Scientist: A tyrosine on a strand of the target, flanked by aspartates, sits in the middle of this site. The target is an FBD domain-containing protein from Brassicaceae: MSCLDDAYIDFDSRPDDKFLATLSSLSSLALYLKDEMVVGCSTIKFSRLMECIIYPEESDWIEPTLLLLGNSPKLKSLTIDYDCTPEPEDLPLSWNPPSSVPGCLSSELELFVWKFYGGREEEEQFLKYILANAKCLKTAVISLMRTTPDLEMMMEALKDIPRVSTESKLMFET

Our starting design is a 64-residue minibinder: MKKQYYVVFIRDGDNKGVIALLNESQYEAIKKDFDVYEVKIFDSKEEAREYMKKRFKERLRKKR

The two are predicted to dock like this:
Amino acid sequence: MSCLDDAYIDFDSRPDDKFLATLSSLSSLALYLKDEMVVGCSTIKFSRLMECIIYPEESDWIEPTLLLLGNSPKLKSLTIDYDCTPEPEDLPLSWNPPSSVPGCLSSELELFVWKFYGGREEEEQFLKYILANAKCLKTAVISLMRTTPDLEMMMEALKDIPRVSTESKLMFET
Amino acid sequence: MKKQYYVVFIRDGDNKGVIALLNESQYEAIKKDFDVYEVKIFDSKEEAREYMKKRFKERLRKKR
């Protein structure tokens, strides 16, 4: 048994080490990110991972996602997707910038997507960090919750965020 | 000569939330090491990936 290539994962408890070892080969991962996964994911080197979709549950997804980025040197696509998040406004987010920039931001990341972006301070800080450091970024796609009070004002604020990849496109979807 | 795509649901202890895309030889290997509790086979990778996403989101929404 060599590897899984594509997997969708929702762990209810810490998996055993034999199963965790099968994940290092993934090229595509969709992860329901909750407290049980934080420790397990921090120990895996995702040496072949090219696409990652994070589905936050109810805990802080930012720090674990930054750790995953640090362990995913070939990552080309990152998506944050609040579609299945029960209470996205209530997530206990924090912003602690990493001590060093994940290598995939500097040399690999081409696509960043955020579905149902809420515009909270910690979310904005994460977004600013990605855009400031993703030197190879080609496209950022941001969709906003339909309940967002002033869509045009938020879109204008997002357009003003500096991008280190000056040729990248910022796109909005509804 | 048509490739077949196995959407495989894997149990690891109490964890039932792993859906993987495998070819036949990977499926046979995984079956020996882990508990497979559901399998669906497709002729198209695109259909298999859409099915995986649908089943995953169904699981996530039921947890609400």

Colleague: The binder's second strand pairs with that stretch, around target Tyr8, and its second helix lies alongside. All structures and outcomes here are computed predictions of the interface, not measurements. Each step is compared with the parent, the best design up to that point.

Scientist: What happens with K57N and L60F in the second helix?

Colleague: The pair ranks far worse. Binder Lys57 forms a salt bridge with target Asp83, whereas Asn57 finds no steady partner. Phe60 keeps target Tyr32 and Cys84 but loses Asp10 and Tyr55. Either mutation could be responsible.

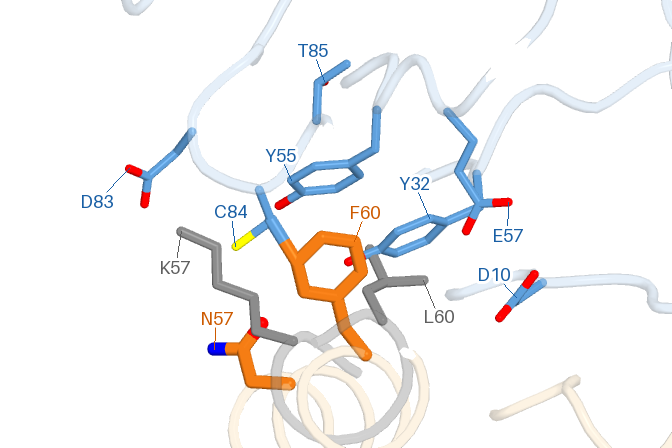
K57N and L60F near target Tyr32, Tyr55 and Asp83, with old side chains gray, new ones orange and target residues blue. These views use one predicted model apiece and draw its polar contacts as dashes; the text counts only contacts that most of the models share.

Scientist: What about L21M with F56L?

Colleague: The modelled interface deteriorates sharply. On the binder's strand, Met21 keeps only the backbone hydrogen bond to target Asp6. In the helix, Phe56 spans target Tyr8, Ile9, Asp10 and Tyr55, while the smaller leucine reaches only Tyr8. The binder also shifts, so the cause is hard to assign.

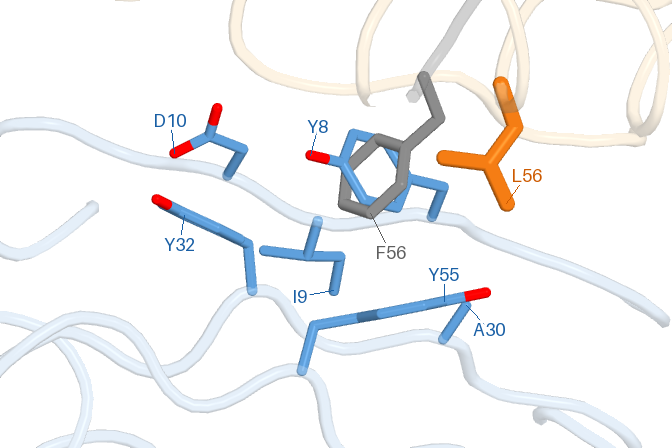
F56L with target Tyr8, Ile9, Asp10 and Tyr55.

Scientist: How does R59K do?

Colleague: It is inferior by the score. From the second helix, Arg59 bridges to target Asp10 and Asp12, while lysine holds only Asp10. Arginine's broad charged group probably spans the acids more easily.

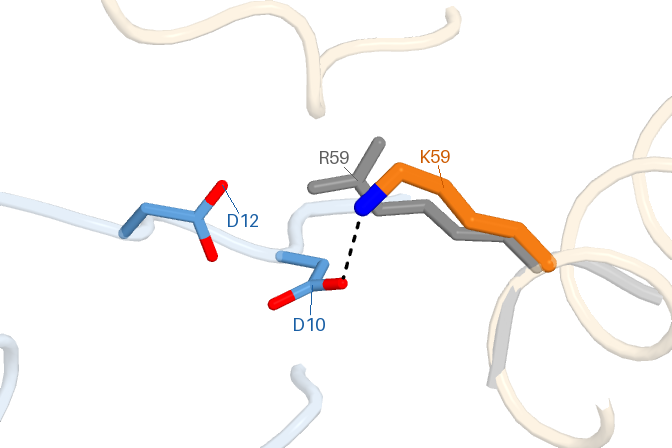
R59K with target Asp10 and Asp12.

Scientist: And L21I with F34L?

Colleague: They come out far behind in the prediction. Binder Ile21 loses the backbone bond to target Asp6. Loop residue Phe34 rests against target Lys18, Phe19 and Thr22, but leucine touches Met1 and Phe19. The binder moves and its strand pairing changes, so neither mutation can be judged alone.

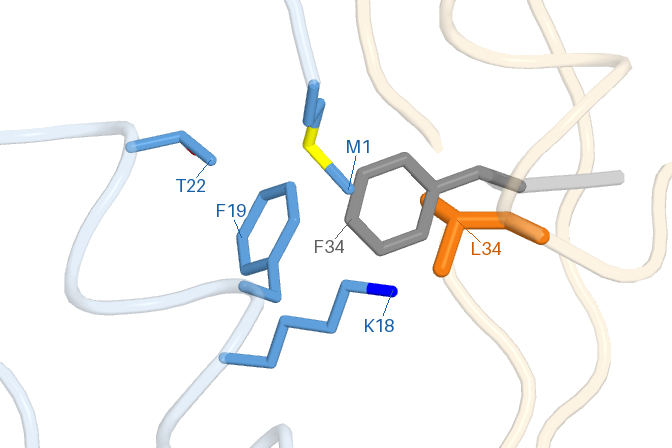
F34L with target Met1, Lys18, Phe19 and Thr22.

Scientist: Suppose the step is N15W, in the loop before the second strand.

Colleague: That is expected to hurt badly. Asn15 hydrogen-bonds to the backbone of target Asp12 and Ser13. Tryptophan gives that up to lie against target Phe11, Pro15 and Phe19, and binder Asp12 loses its contacts. Greasy surface seems a poor substitute for those bonds.

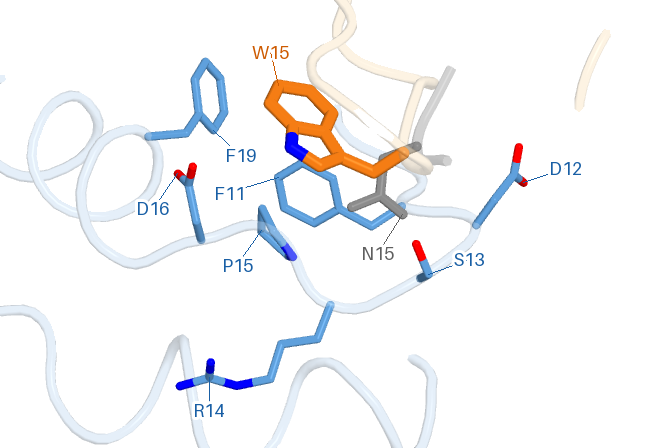
N15W with target Phe11, Asp12, Ser13, Pro15 and Phe19.

Scientist: What does V18I do on that strand?

Colleague: The modelled interface improves, and this becomes the parent. Val18 touches target Ile9, Phe11 and Phe19, and isoleucine keeps the phenylalanines. Its extra carbon may fill this hydrophobic patch better, though no new contact accounts for the gain.

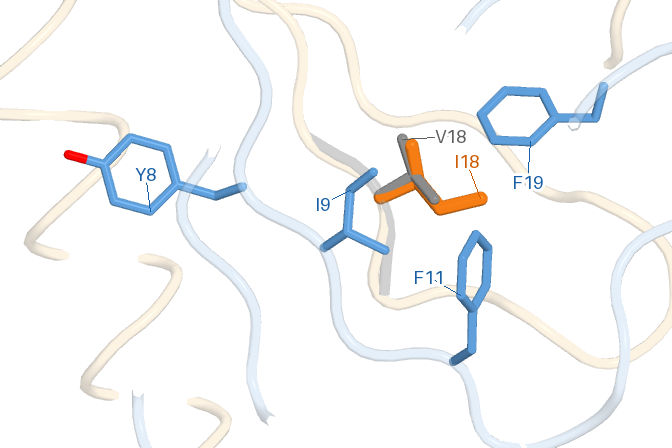
V18I with target Ile9, Phe11 and Phe19.

Scientist: How about R59Y with L60I?

Colleague: They rank about level with the parent, which is kept. Binder Tyr59 gives up the salt bridges but leans on target Asp10 and hydrogen-bonds to Asp12, while Ile60 retains only target Tyr32. Reaching both acids may matter more than carrying a charge, though the paired mutation leaves that uncertain.

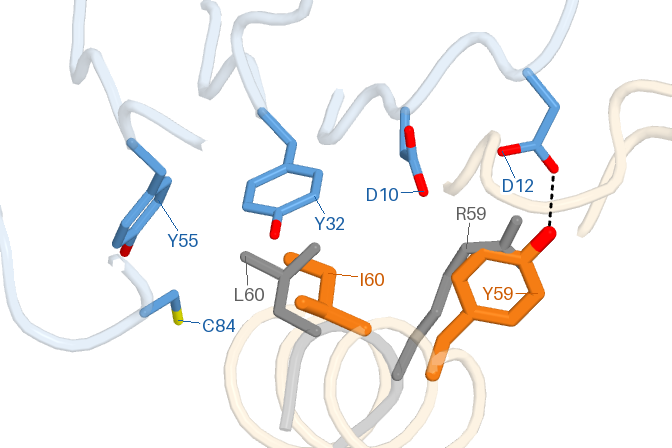
R59Y and L60I with target Asp10, Asp12 and Tyr32.

Scientist: And K53W, in the same helix?

Colleague: It ranks much worse. Lys53 lies against target Tyr8, and tryptophan adds Tyr55. However, binder Lys57 loses target Tyr55 and binder Phe56 loses target Asp10, suggesting that the ring crowds its neighbours.

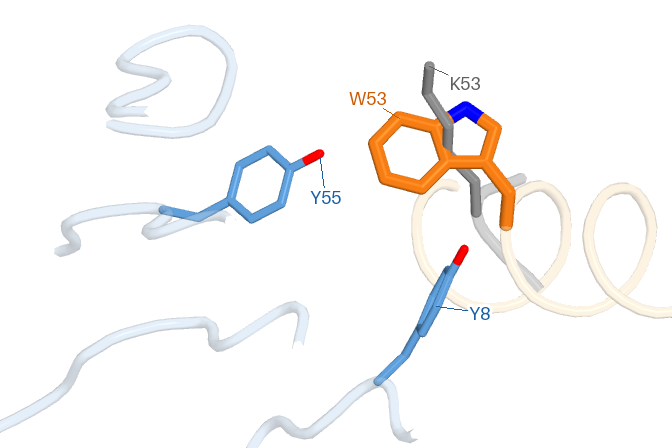
K53W with target Tyr8 and Tyr55.

Scientist: What of Q26I, in the first helix?

Colleague: It is far inferior by the score. In the parent, Gln26 hydrogen-bonds to target Asp5, which isoleucine's side chain cannot do. The prediction no longer places the binder reliably, so that lost bond is only a possible cause.

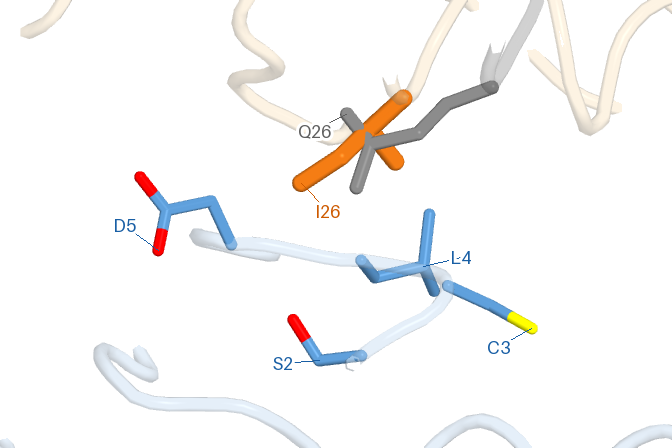
Q26I with target Ser2, Cys3, Leu4 and Asp5.

Scientist: Where do K53Y and K63E land?

Colleague: Far behind in the prediction. Binder Tyr53 still touches target Tyr8. Near the helix end, Lys63 pairs with target Asp10 and Asp12; glutamate gains a bridge to target Lys34 but faces those acids and Glu57. Repulsion is plausible, though the new ring may contribute.

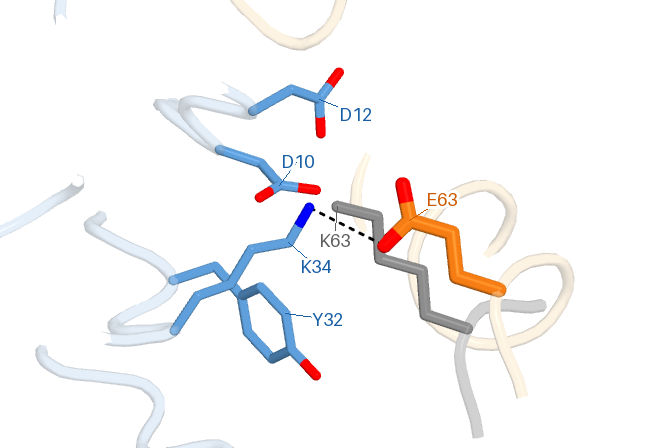
K63E with target Asp10, Asp12 and Lys34.

Scientist: What follows from A29Y with L60K?

Colleague: The modelled interface deteriorates greatly. In the binder's first helix, Ala29 grazes target Met1, and tyrosine settles against it. Lys60 bridges to target Asp10 and Glu57 but loses Tyr55 and Cys84 and approaches the positive Lys34. Binder Lys63 loses its bridge to target Asp10, so the lysines may compete.

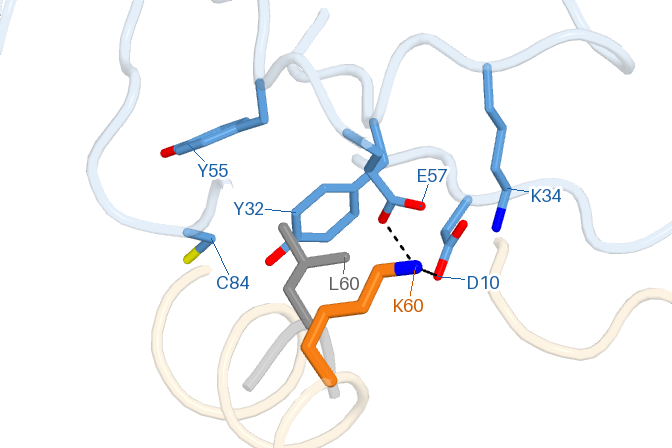
L60K with target Asp10, Tyr32, Lys34 and Glu57.

Scientist: How does N15A compare?

Colleague: It ranks far worse. Alanine merely touches target Asp12, losing asparagine's backbone bonds and its contact with target Phe11. Since large and small replacements both fare poorly, the amide's hydrogen bonding is probably what suits this loop.

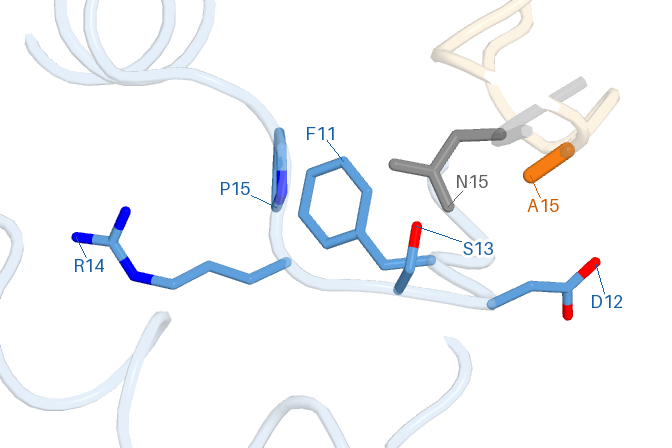
N15A with target Phe11, Asp12 and Ser13.

Scientist: And M52W, in the second helix?

Colleague: It is expected to hurt considerably. Both side chains touch target Tyr8, but with tryptophan, binder Ile19 and Leu21 lose their backbone bonds to target Tyr8 and Asp6. The bulky ring may pry the paired strands apart.

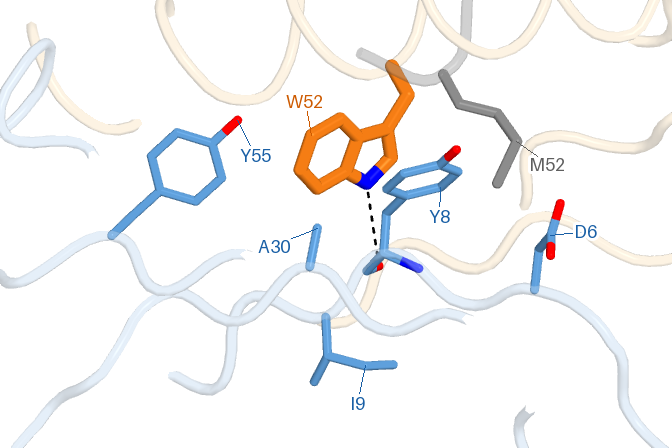
M52W with target Asp6, Tyr8 and Ile9.

Scientist: What about R49W with L60Q?

Colleague: That step is much inferior by the score. Binder Arg49, early in the second helix, bridges to target Asp6 and Glu51; tryptophan only rests on Asp6 and Tyr8. Gln60 hydrogen-bonds to target Asp10 but loses Tyr55 and Cys84. Both losses could matter.

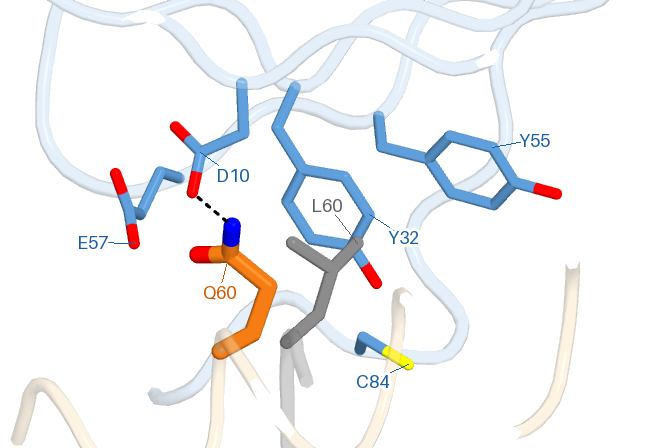
L60Q with target Asp10, Tyr32, Tyr55 and Cys84.

Scientist: And L21R with R64Q?

Colleague: They come out ahead in the prediction, and both enter the parent. Binder Arg21 keeps leucine's backbone bond and side-chain contact with target Asp6 and adds a salt bridge. At the binder's tip, Gln64 touches target Pro86 as arginine does. The new bridge is an appealing explanation, but neither mutation is isolated.

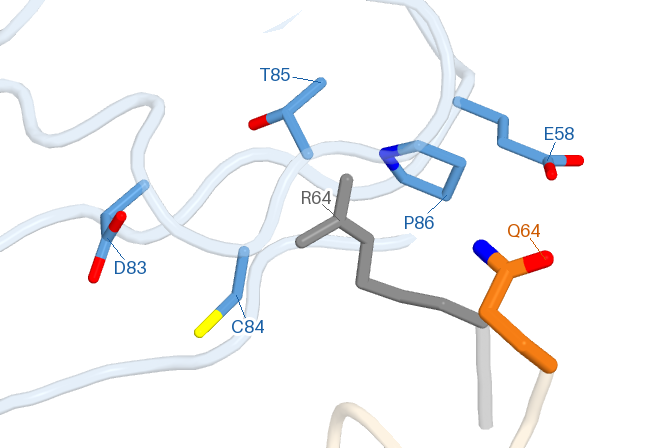
R64Q with target Cys84, Thr85 and Pro86.

Scientist: How do N15R and L60V fare?

Colleague: The pair ranks far worse. Binder Arg15 hydrogen-bonds to target Ser13 but loses asparagine's backbone bonds, and the shorter Val60 misses target Tyr55. This fits the earlier results at position 15, although valine may share the blame.

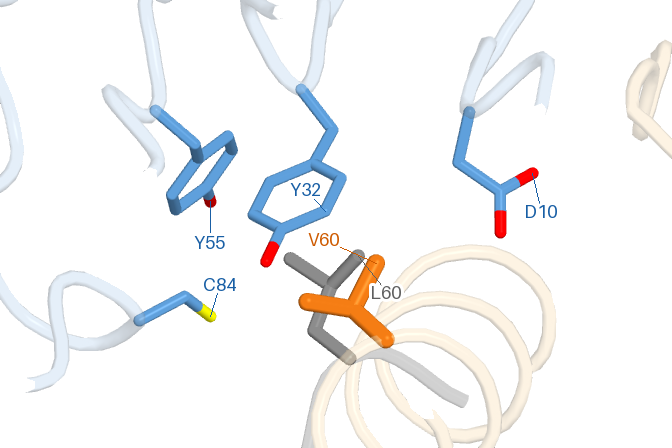
L60V with target Asp10, Tyr32, Tyr55 and Cys84.

Scientist: What does I19L do in the paired strand?

Colleague: The modelled interface deteriorates severely. The backbone bond to target Tyr8 survives, though binder Ile18 loses the contact it has with target Ile9 in this parent. The contacts explain little; isoleucine's branching near the backbone may better support a strand.

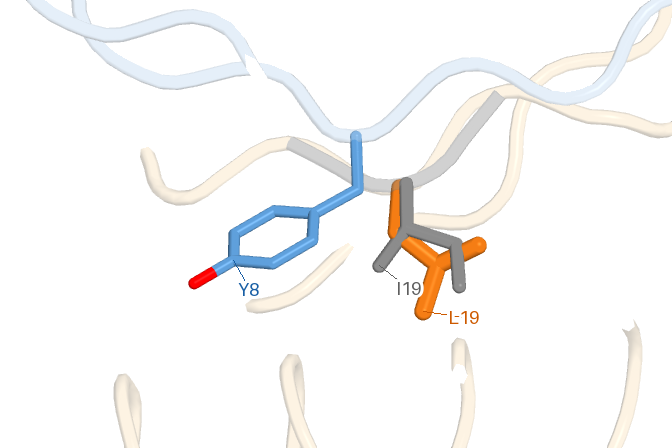
I19L with target Tyr8.

Scientist: And D12V, in the binder's loop?

Colleague: It is essentially tied by the score, so the parent stays. Valine keeps target Phe19, adds Pro15 and removes a negative charge near target Asp16. That apparent repulsion may cost little, or valine may bring an offsetting cost.

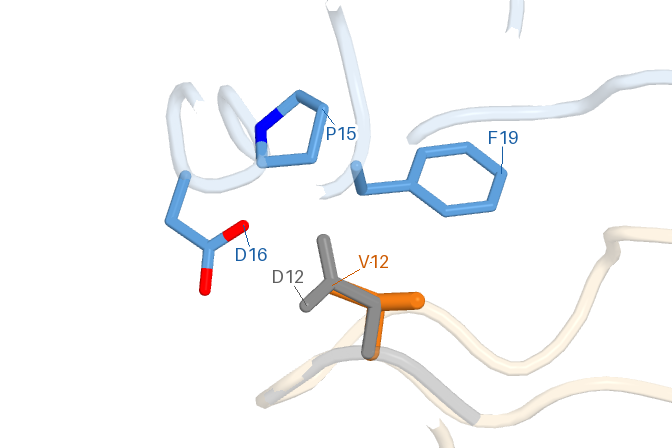
D12V with target Pro15, Asp16 and Phe19.

Scientist: Which design is best overall?

Colleague: The one carrying V18I, L21R and R64Q, which ranks better than the start and has a confidently predicted interface: MKKQYYVVFIRDGDNKGIIARLNESQYEAIKKDFDVYEVKIFDSKEEAREYMKKRFKERLRKKQ

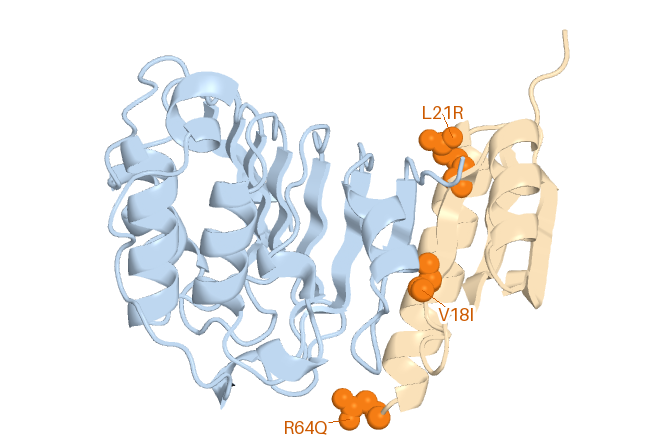
The final complex, with the target pale blue, the binder pale orange and the mutated side chains as orange spheres.

Scientist: So what does this target want from a binder?

Colleague: The predictions favor an intact strand pairing with target Asp6, Tyr8 and Asp10. Along that strand, they prefer binder Ile18 against the hydrophobic patch at target Phe19, and isoleucine over leucine at 19. Binder Asn15 and probably Gln26 supply useful hydrogen bonds.

The target's acids appear to suit positive partners at binder positions 21, 49, 57 and 63, and arginine over lysine at 59. Binder Phe34, Phe56 and Leu60 provide broad nonpolar contact. Apart from position 59, that evidence comes from paired mutations, and one pair, Tyr59 with Ile60, is tolerated.

The predictions argue against bulky rings at binder positions 52 and 53, a negative charge facing target Asp10 and Asp12, and trading the hydrogen bonds at position 15 for nonpolar contact.